# Editing a nanobody against a bacterial BolA family regulator

The starting design was a nanobody (VHH) modelled against a bacterial BolA family transcriptional regulator, lying along the helix near the target's N-terminus. Nobody measured binding here: every structure and outcome is a computer prediction.

Target: MTMQQVEVEAWVESALAGSSCTAEDLTGTSDHWRLRVSWNGFVGMSLLQQHRRVMDIMRPRMEGGGDGAVHAVEIHTKTEE

Starting nanobody: DVQLQASGGGSVQAGGSLRLSCVASQNLSSFAMMGWYRQVPGSQRERVALIAKGRTLYAGSVEGRFTISRDNAKNSIYLQMNNLKPEDSAVYYCRALDGREYWGQGTQVTVSS

This is the structural model for those sequences.
């Protein structure tokens, strides 16, 4: 079962209290997502640490280690503005 | 720990109505997503309705007939099911997310023609 846009956004936001996530369906198939995550909790993290944190949140829904709802993600992070 | 208790199922004739309830053990404002899913034996659970980020979403097969709502004072979400059809017969589960995933136990809905 794939995820809808609002489900992907809620999944990330529930794991990062106070964050904002916008998800874009890159292929129209609801399994390739661009994630734009804004979170003040990224302060002090390197870009690699930020991306790894978001990837770890998605892993339970990914192929290979999770339920396969998501095939691929493209991650963009920023601190809260 | 978070607990979800679903209730309100039963048997009705086609065209009838039922209202399902799901009571949470914590404030509903703590959840990023809440919703209803259903499962027919031998099939995967399917999404019926959800609330997330102030938006609602429905499966196409139930749109216009089912309404998800919430009552924060009672820590409850509801599924109002109108104009029920035999194909709506299933076990209905409520679900919530707060960084973890929680499922209620199911409540059986049976619609006879």
């Amino acid at each position: 079962m794939t995820m809808q846009q609002v489900e992907v956004e809620a999944w990330v936001e529930s794991a990062l209290a106070g964050s904002s996530c916008t998800a874009e369906d890159l292929t129209g198939t609801s399994d390739h997502w661009r994630l734009r995550v804004s979170w003040n909790g990224f302060v002090g993290m390197s870009l690699l640490q930020q991306h790894r944190r978001v990837m770890d949140i998605m892993r339970p829904r990914m192929e290979g280690g999770g339920d396969g709802a998501v095939h691929a993600v493209e991650i963009h992070t920023k601190t809260e503005e | 720990d978070v607990q979800l208790q679903a209730s309100g199922g039963g048997s009705v004739q086609a065209g009838g109505s039922l209202r399902l309830s799901c009571v949470a053990s914590q404030n509903l404002s703590s959840f990023a997503m809440m919703g209803w899913y259903r499962q027919v034996p031998g099939s995967q659970r399917e999404r019926v309705a959800l609330i997330a980020k102030g938006r609602t979403l429905y499966a196409g097969s139930v749109e216009g007939r089912f309404t998800i709502s919430r009552d924060n004072a009672k820590n409850s979400i509801y599924l109002q099911m109108n104009n029920l059809k035999p194909e709506d017969s299933a076990v209905y589960y409520c679900r919530a997310l707060d960084g973890r995933e929680y499922w209620g136990q199911g409540t059986q809905v049976t619609v006879s023609s």

Numbering runs sequentially along each chain, with no antibody scheme. The nanobody's Arg47 and Arg95 formed salt bridges with target Glu7, and its Lys53 with target Glu9 and Glu13. Its CDR2 covered target Val6, while CDR1 and CDR3 shared target Ala10, Trp11 and Ser14. Every edit below is on the nanobody and was judged against the reference, meaning the best design up to that point.

## 1. Ala52 to Gly

Ala52, in CDR2, rested against target Val6. Changing it to Gly was predicted to yield a looser binder, and the variant could not be placed reliably on the target. Glycine removes a methyl group and frees the backbone, so it may have cost both a hydrophobic contact and some loop rigidity.

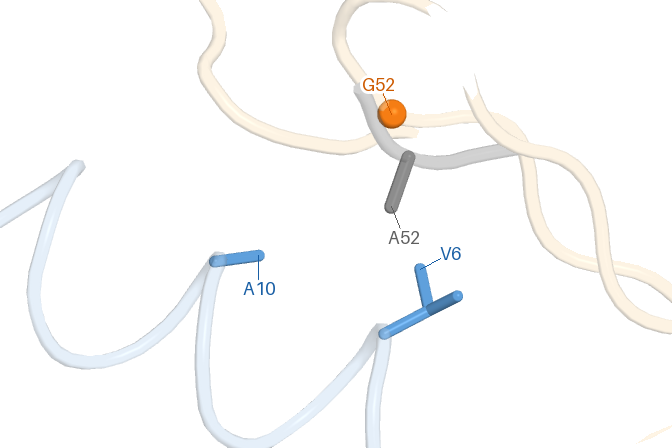
Ala52 to Gly near target Val6 and Ala10, with the old side chain gray, the new one orange and target residues blue. In every panel, a dashed line is a polar contact in that particular model; the discussion ignores those that don't recur across predictions.

## 2. Lys53 to Gln, Asp98 to Ser

Besides its salt bridges, CDR2's Lys53 touched target Val6 and hydrogen-bonded to the backbone of target Cys21. Asp98, in CDR3, only grazed target Ser14. The pair seemed unfavorable to predicted binding, and the binding position became uncertain. Neutral glutamine cannot form salt bridges, a plausible cause, though this design alone could not separate the edits.

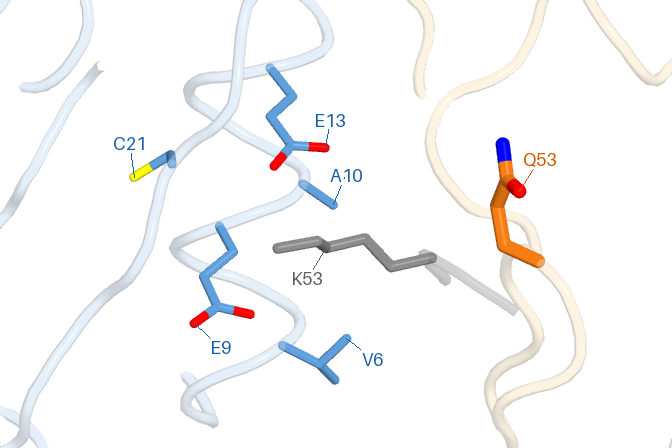
Lys53 to Gln, laid onto the reference pose, near target Glu9, Glu13 and Cys21.

## 3. Leu50 to Phe, Arg95 to Phe

Leu50, in CDR2, brushed target Val6. Arg95, in CDR3, paired with target Glu7 but also sat near the positive target Arg61. Think of these edits as jointly neutral for predicted binding. Neither phenylalanine held a consistent contact, and the nanobody's Arg47 shifted from target Gln4 to Met1. Losing an attraction and a repulsion together may have roughly balanced out.

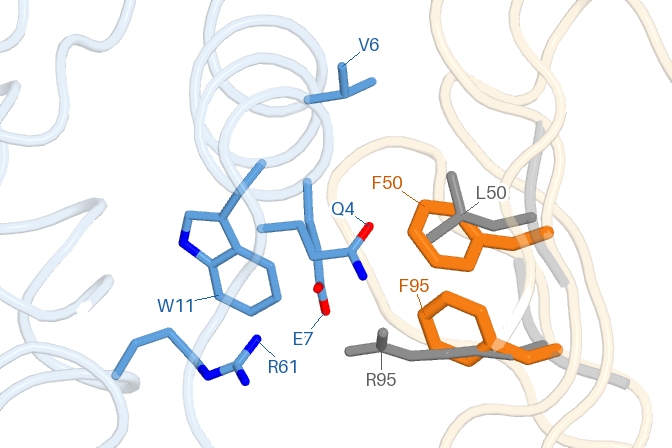
Leu50 to Phe and Arg95 to Phe, with target Val6, Glu7 and Arg61.

## 4. Lys53 to Trp

Here the lysine bridging target Glu9 and Glu13 was replaced on its own. Following the edit, the complex showed impaired binding in the model, with no dependable arrangement. A bulky, uncharged ring is probably a poor substitute for a slim chain whose positive tip reaches two carboxylates and a backbone oxygen.

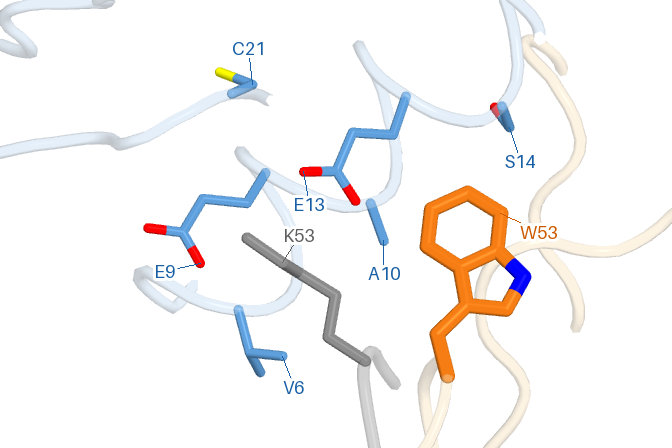
Lys53 to Trp beside target Glu9, Glu13 and Cys21.

## 5. Asp98 to Ser

Asp98, with its marginal contact to target Ser14, was now edited alone. The result was a binder predicted to be about equivalent to the reference, so the edit was not kept. Serine made no lasting contact. This suggests the aspartate contributed little, and points to Lys53 to Gln as the trouble in design 2.

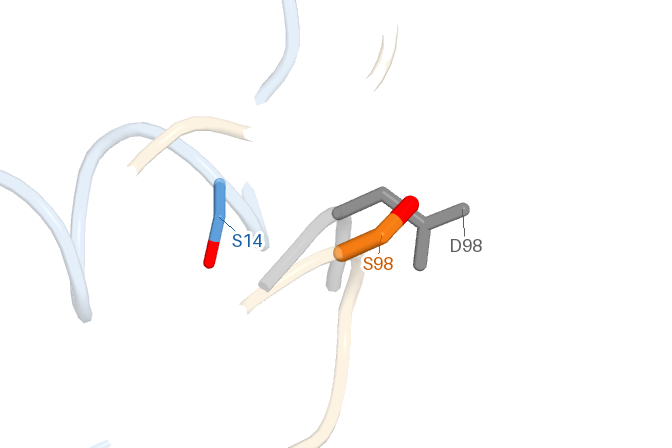
Asp98 to Ser near target Ser14.

## 6. Ala52 to Leu, Lys53 to Leu

Both old residues touched target Val6, and Lys53 also held the two target glutamates. The double leucine appeared unfavorable to computed binding, and no trustworthy complex emerged. Losing the charge could explain that, as could crowding at position 52.

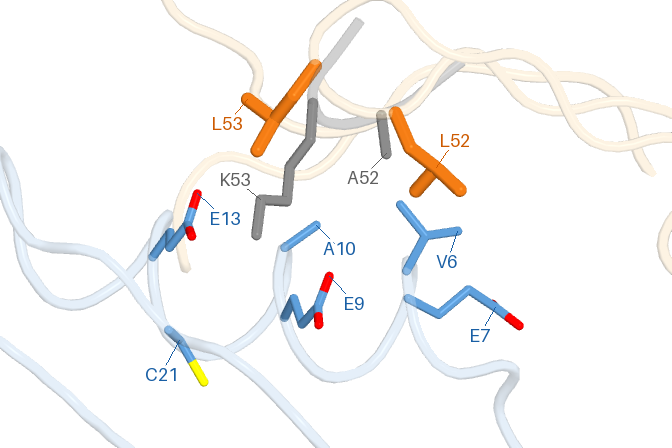
Ala52 to Leu and Lys53 to Leu, laid onto the reference pose, with target Val6, Glu9 and Glu13.

## 7. Leu97 to Tyr

Leu97, in CDR3, leaned on target Trp11. Tyrosine counted as a neutral edit for predicted binding and was not carried forward. It kept Trp11 and reached target Ser14, but the nanobody's Ala32 lost its contacts with target Ala10 and Ser14. The larger ring may simply have traded one contact for others.

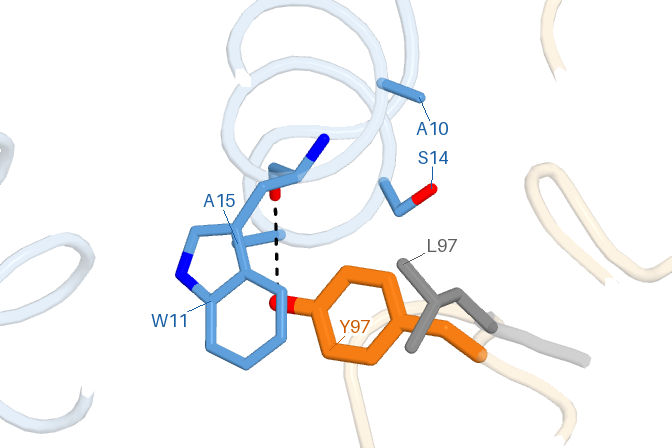
Leu97 to Tyr near target Trp11 and Ser14.

## 8. Ala32 to Tyr

Ala32, in CDR1, sat against target Ala10 and Ser14. After the edit, the complex showed improved predicted binding, and this design became the reference. Tyr32 lay against target Glu13 and Ser14, and the nanobody's Leu97 also reached Ser14, although Gly99 lost its backbone hydrogen bond there. The ring probably covered more of the helix than a methyl group could.

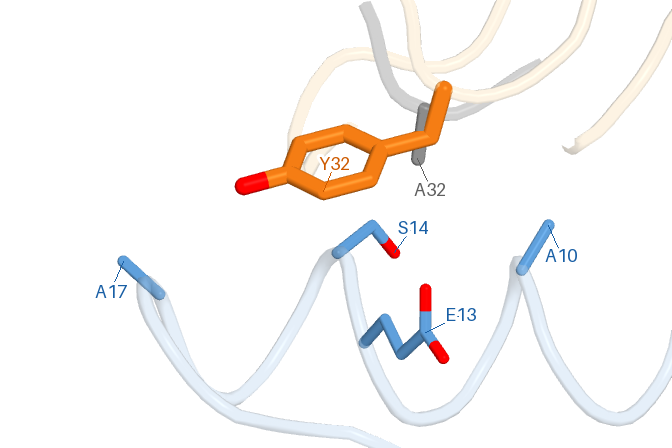
Ala32 to Tyr with target Ala10, Glu13 and Ser14.

## 9. Met33 to Leu, Glu101 to Asp

Met33, in CDR1, contacted target Glu7, while Glu101, in CDR3, only skimmed target Trp11. Together the edits yielded a much tighter binder in the prediction, and both joined the reference. Leu33 touched target Glu7 and Ala10, Asp101 settled against Trp11, and the nanobody's Arg55 gained a salt bridge to target Glu9. The less flexible side chains may have seated better, but neither edit can be credited alone.

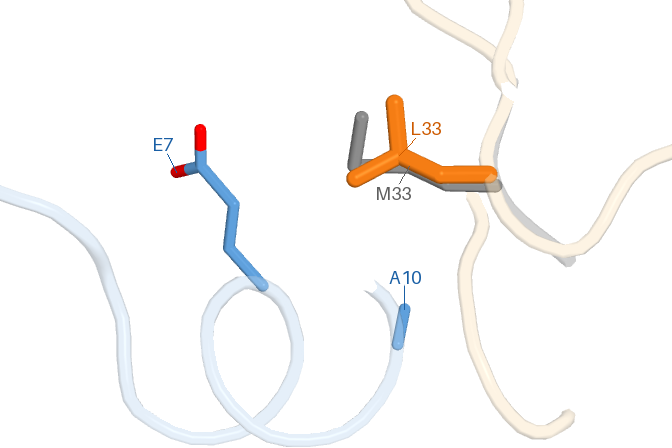
Met33 to Leu beside target Glu7 and Ala10.

## 10. Asp101 to Ile

Asp101 now lay against target Trp11. Isoleucine seemed strongly unfavorable to predicted binding, leaving the nanobody without a reliable placement. A hydrophobic residue might look natural beside tryptophan, so that contact does not explain the result. Perhaps the aspartate's charge or shape supported CDR3 or suited the nearby target Arg61.

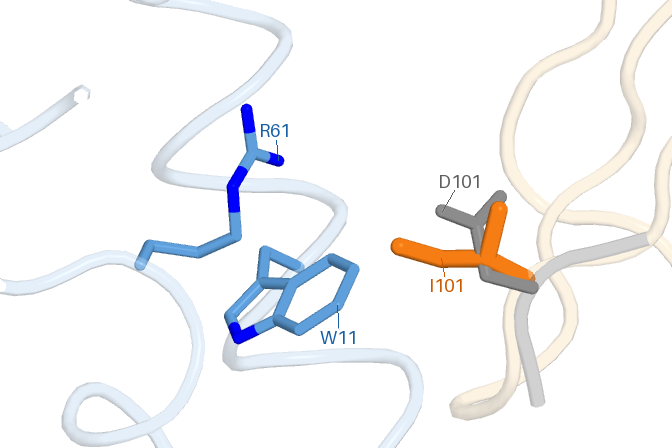
Asp101 to Ile, laid onto the reference pose, near target Trp11 and Arg61.

## 11. Ala52 to Gly, Asp101 to Asn

The old residues touched target Val6 and Trp11, respectively. Think of this pair as a large downgrade to predicted binding, with no convincing docked position. Asparagine keeps roughly the shape of aspartate without its charge, but Gly52 had already hurt alone, so this did not establish that the charge mattered.

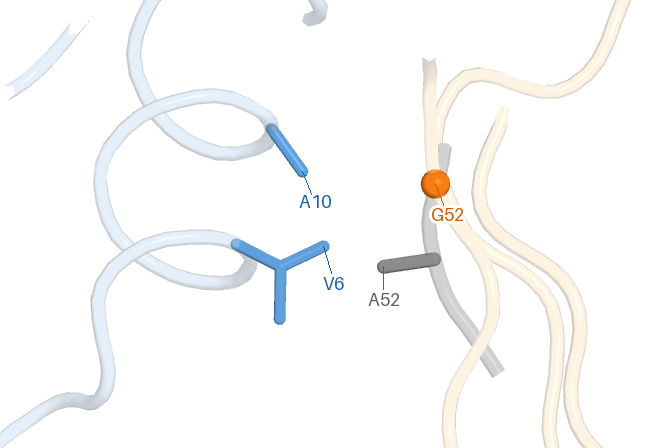
Ala52 to Gly near target Val6 and Ala10.

## 12. Ala52 to Pro, Asp101 to Phe

The same contacts, with target Val6 and Trp11, were at stake. Following these edits, modelled binding was severely impaired and the geometry of the complex was uncertain. Proline could have distorted CDR2, and phenylalanine put a large nonpolar group in place of a small acid. Either or both may have been responsible.

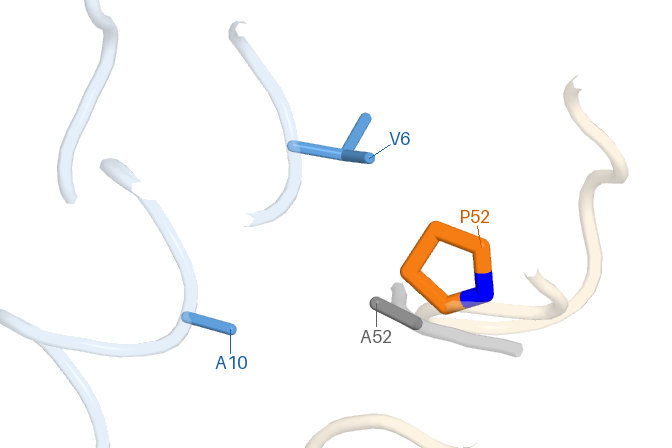
Ala52 to Pro near target Val6 and Ala10.

## 13. Leu50 to Ala

In the current reference, Leu50 made only glancing contact with target Glu7. Alanine yielded a far looser predicted binder. It had no regular target contact, while the nanobody's Leu33 lost target Ala10 and its Arg47 lost a hydrogen bond to the backbone of target Thr2. Bulk at position 50 probably supported these neighbors, which would fit the tolerance of phenylalanine in design 3.

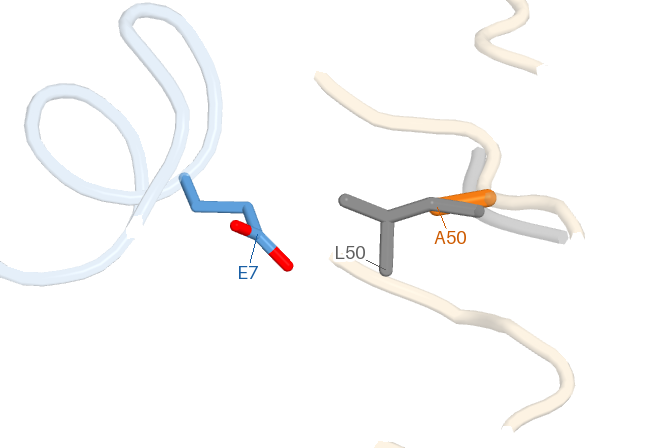
Leu50 to Ala near target Glu7.

## 14. Leu50 to Tyr, Arg95 to Asn

Leu50 lightly touched target Glu7, and Arg95 formed a salt bridge with it. The combination appeared highly unfavorable to computed binding. Tyr50 contacted target Gln4 and hydrogen-bonded to Glu7, and the nanobody's Tyr37 also bonded to Glu7. However, Asn95 made no stable contact, and the nanobody's Arg55 lost target Val6 and Glu9. The new hydrogen bonds apparently did not repay that rearrangement, though the blame cannot be split between the edits.

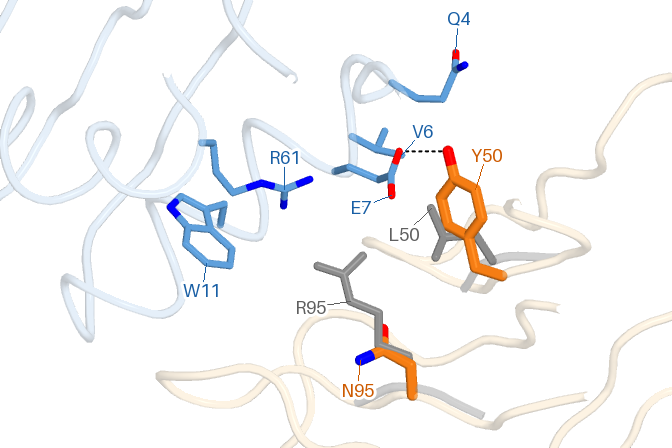
Leu50 to Tyr and Arg95 to Asn, with target Gln4, Glu7 and Arg61.

## 15. Lys53 to Arg, Asp101 to Glu

Lys53 held target Glu9, Glu13 and the Cys21 backbone, and Asp101 adjoined target Trp11. These edits amounted to a major downgrade in predicted binding, and the model found no secure placement. Both preserved charge while enlarging the side chain, which suggests that exact fit mattered at one position or both.

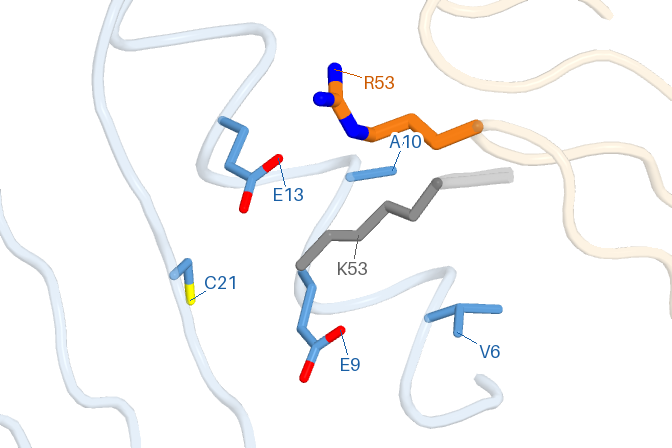
Lys53 to Arg, laid onto the reference pose, with target Glu9, Glu13 and Cys21.

## 16. Ser30 to Ile, Asp98 to Phe

Ser30, in CDR1, had no persistent target contact, and Asp98 grazed target Ser14. Following the edits, the complex showed improved predicted binding, and both were kept. Ile30 stayed off the target and Phe98 still only brushed Ser14. The nanobody's Gly99 regained its backbone hydrogen bond to Ser14, while its Arg55 lost the bridge to target Glu9. These contacts do not clearly explain the gain, which may reflect loop shape and belongs to the pair.

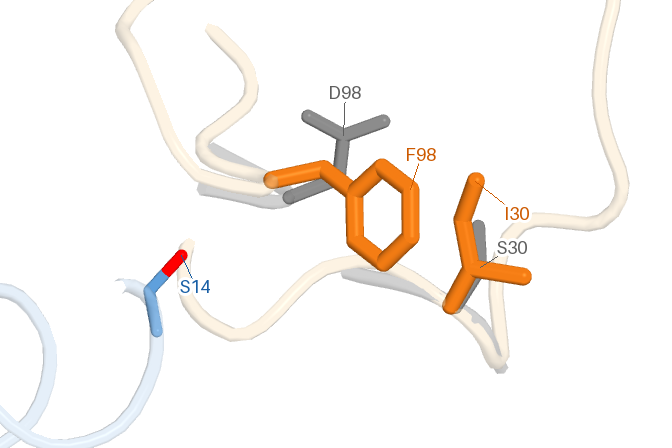
Ser30 to Ile and Asp98 to Phe, with target Ser14.

## What this target wants

Design 16 was the best overall, with a confidently modelled interface and far better predicted binding than the start. It carried Ile30, Tyr32, Leu33, Phe98 and Asp101.

Final nanobody: DVQLQASGGGSVQAGGSLRLSCVASQNLSIFYLMGWYRQVPGSQRERVALIAKGRTLYAGSVEGRFTISRDNAKNSIYLQMNNLKPEDSAVYYCRALFGRDYWGQGTQVTVSS

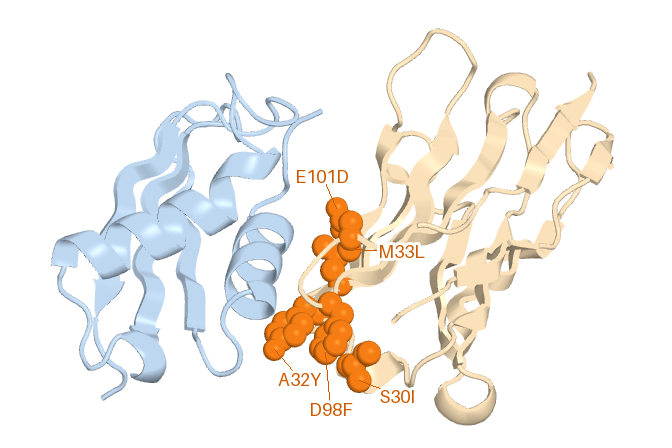
The final complex, with the target pale blue, the nanobody pale orange and side chains that differ from the start as orange spheres.

The predictions favor a binder that meets the helix's acidic residues with positive charge and closely covers the surface between them. That means lysine at nanobody position 53 for target Glu9, Glu13 and the Cys21 backbone. Target Glu7 stayed paired with the nanobody's Arg47 and Arg95, although Arg47 was never edited and Arg95 proved replaceable in one pairing.

For shape, they favor the nanobody's small Ala52 against target Val6, Tyr32 over target Glu13 and Ser14, and Leu97 or a tyrosine by target Trp11. Leu33 with Asp101, and Ile30 with Phe98, are supported as pairs.

They argue against removing the charge at nanobody position 53, putting glycine at 52, shrinking Leu50 or making Asp101 hydrophobic. Even charge-preserving swaps deserve caution, and extra contacts did not always mean better predicted binding.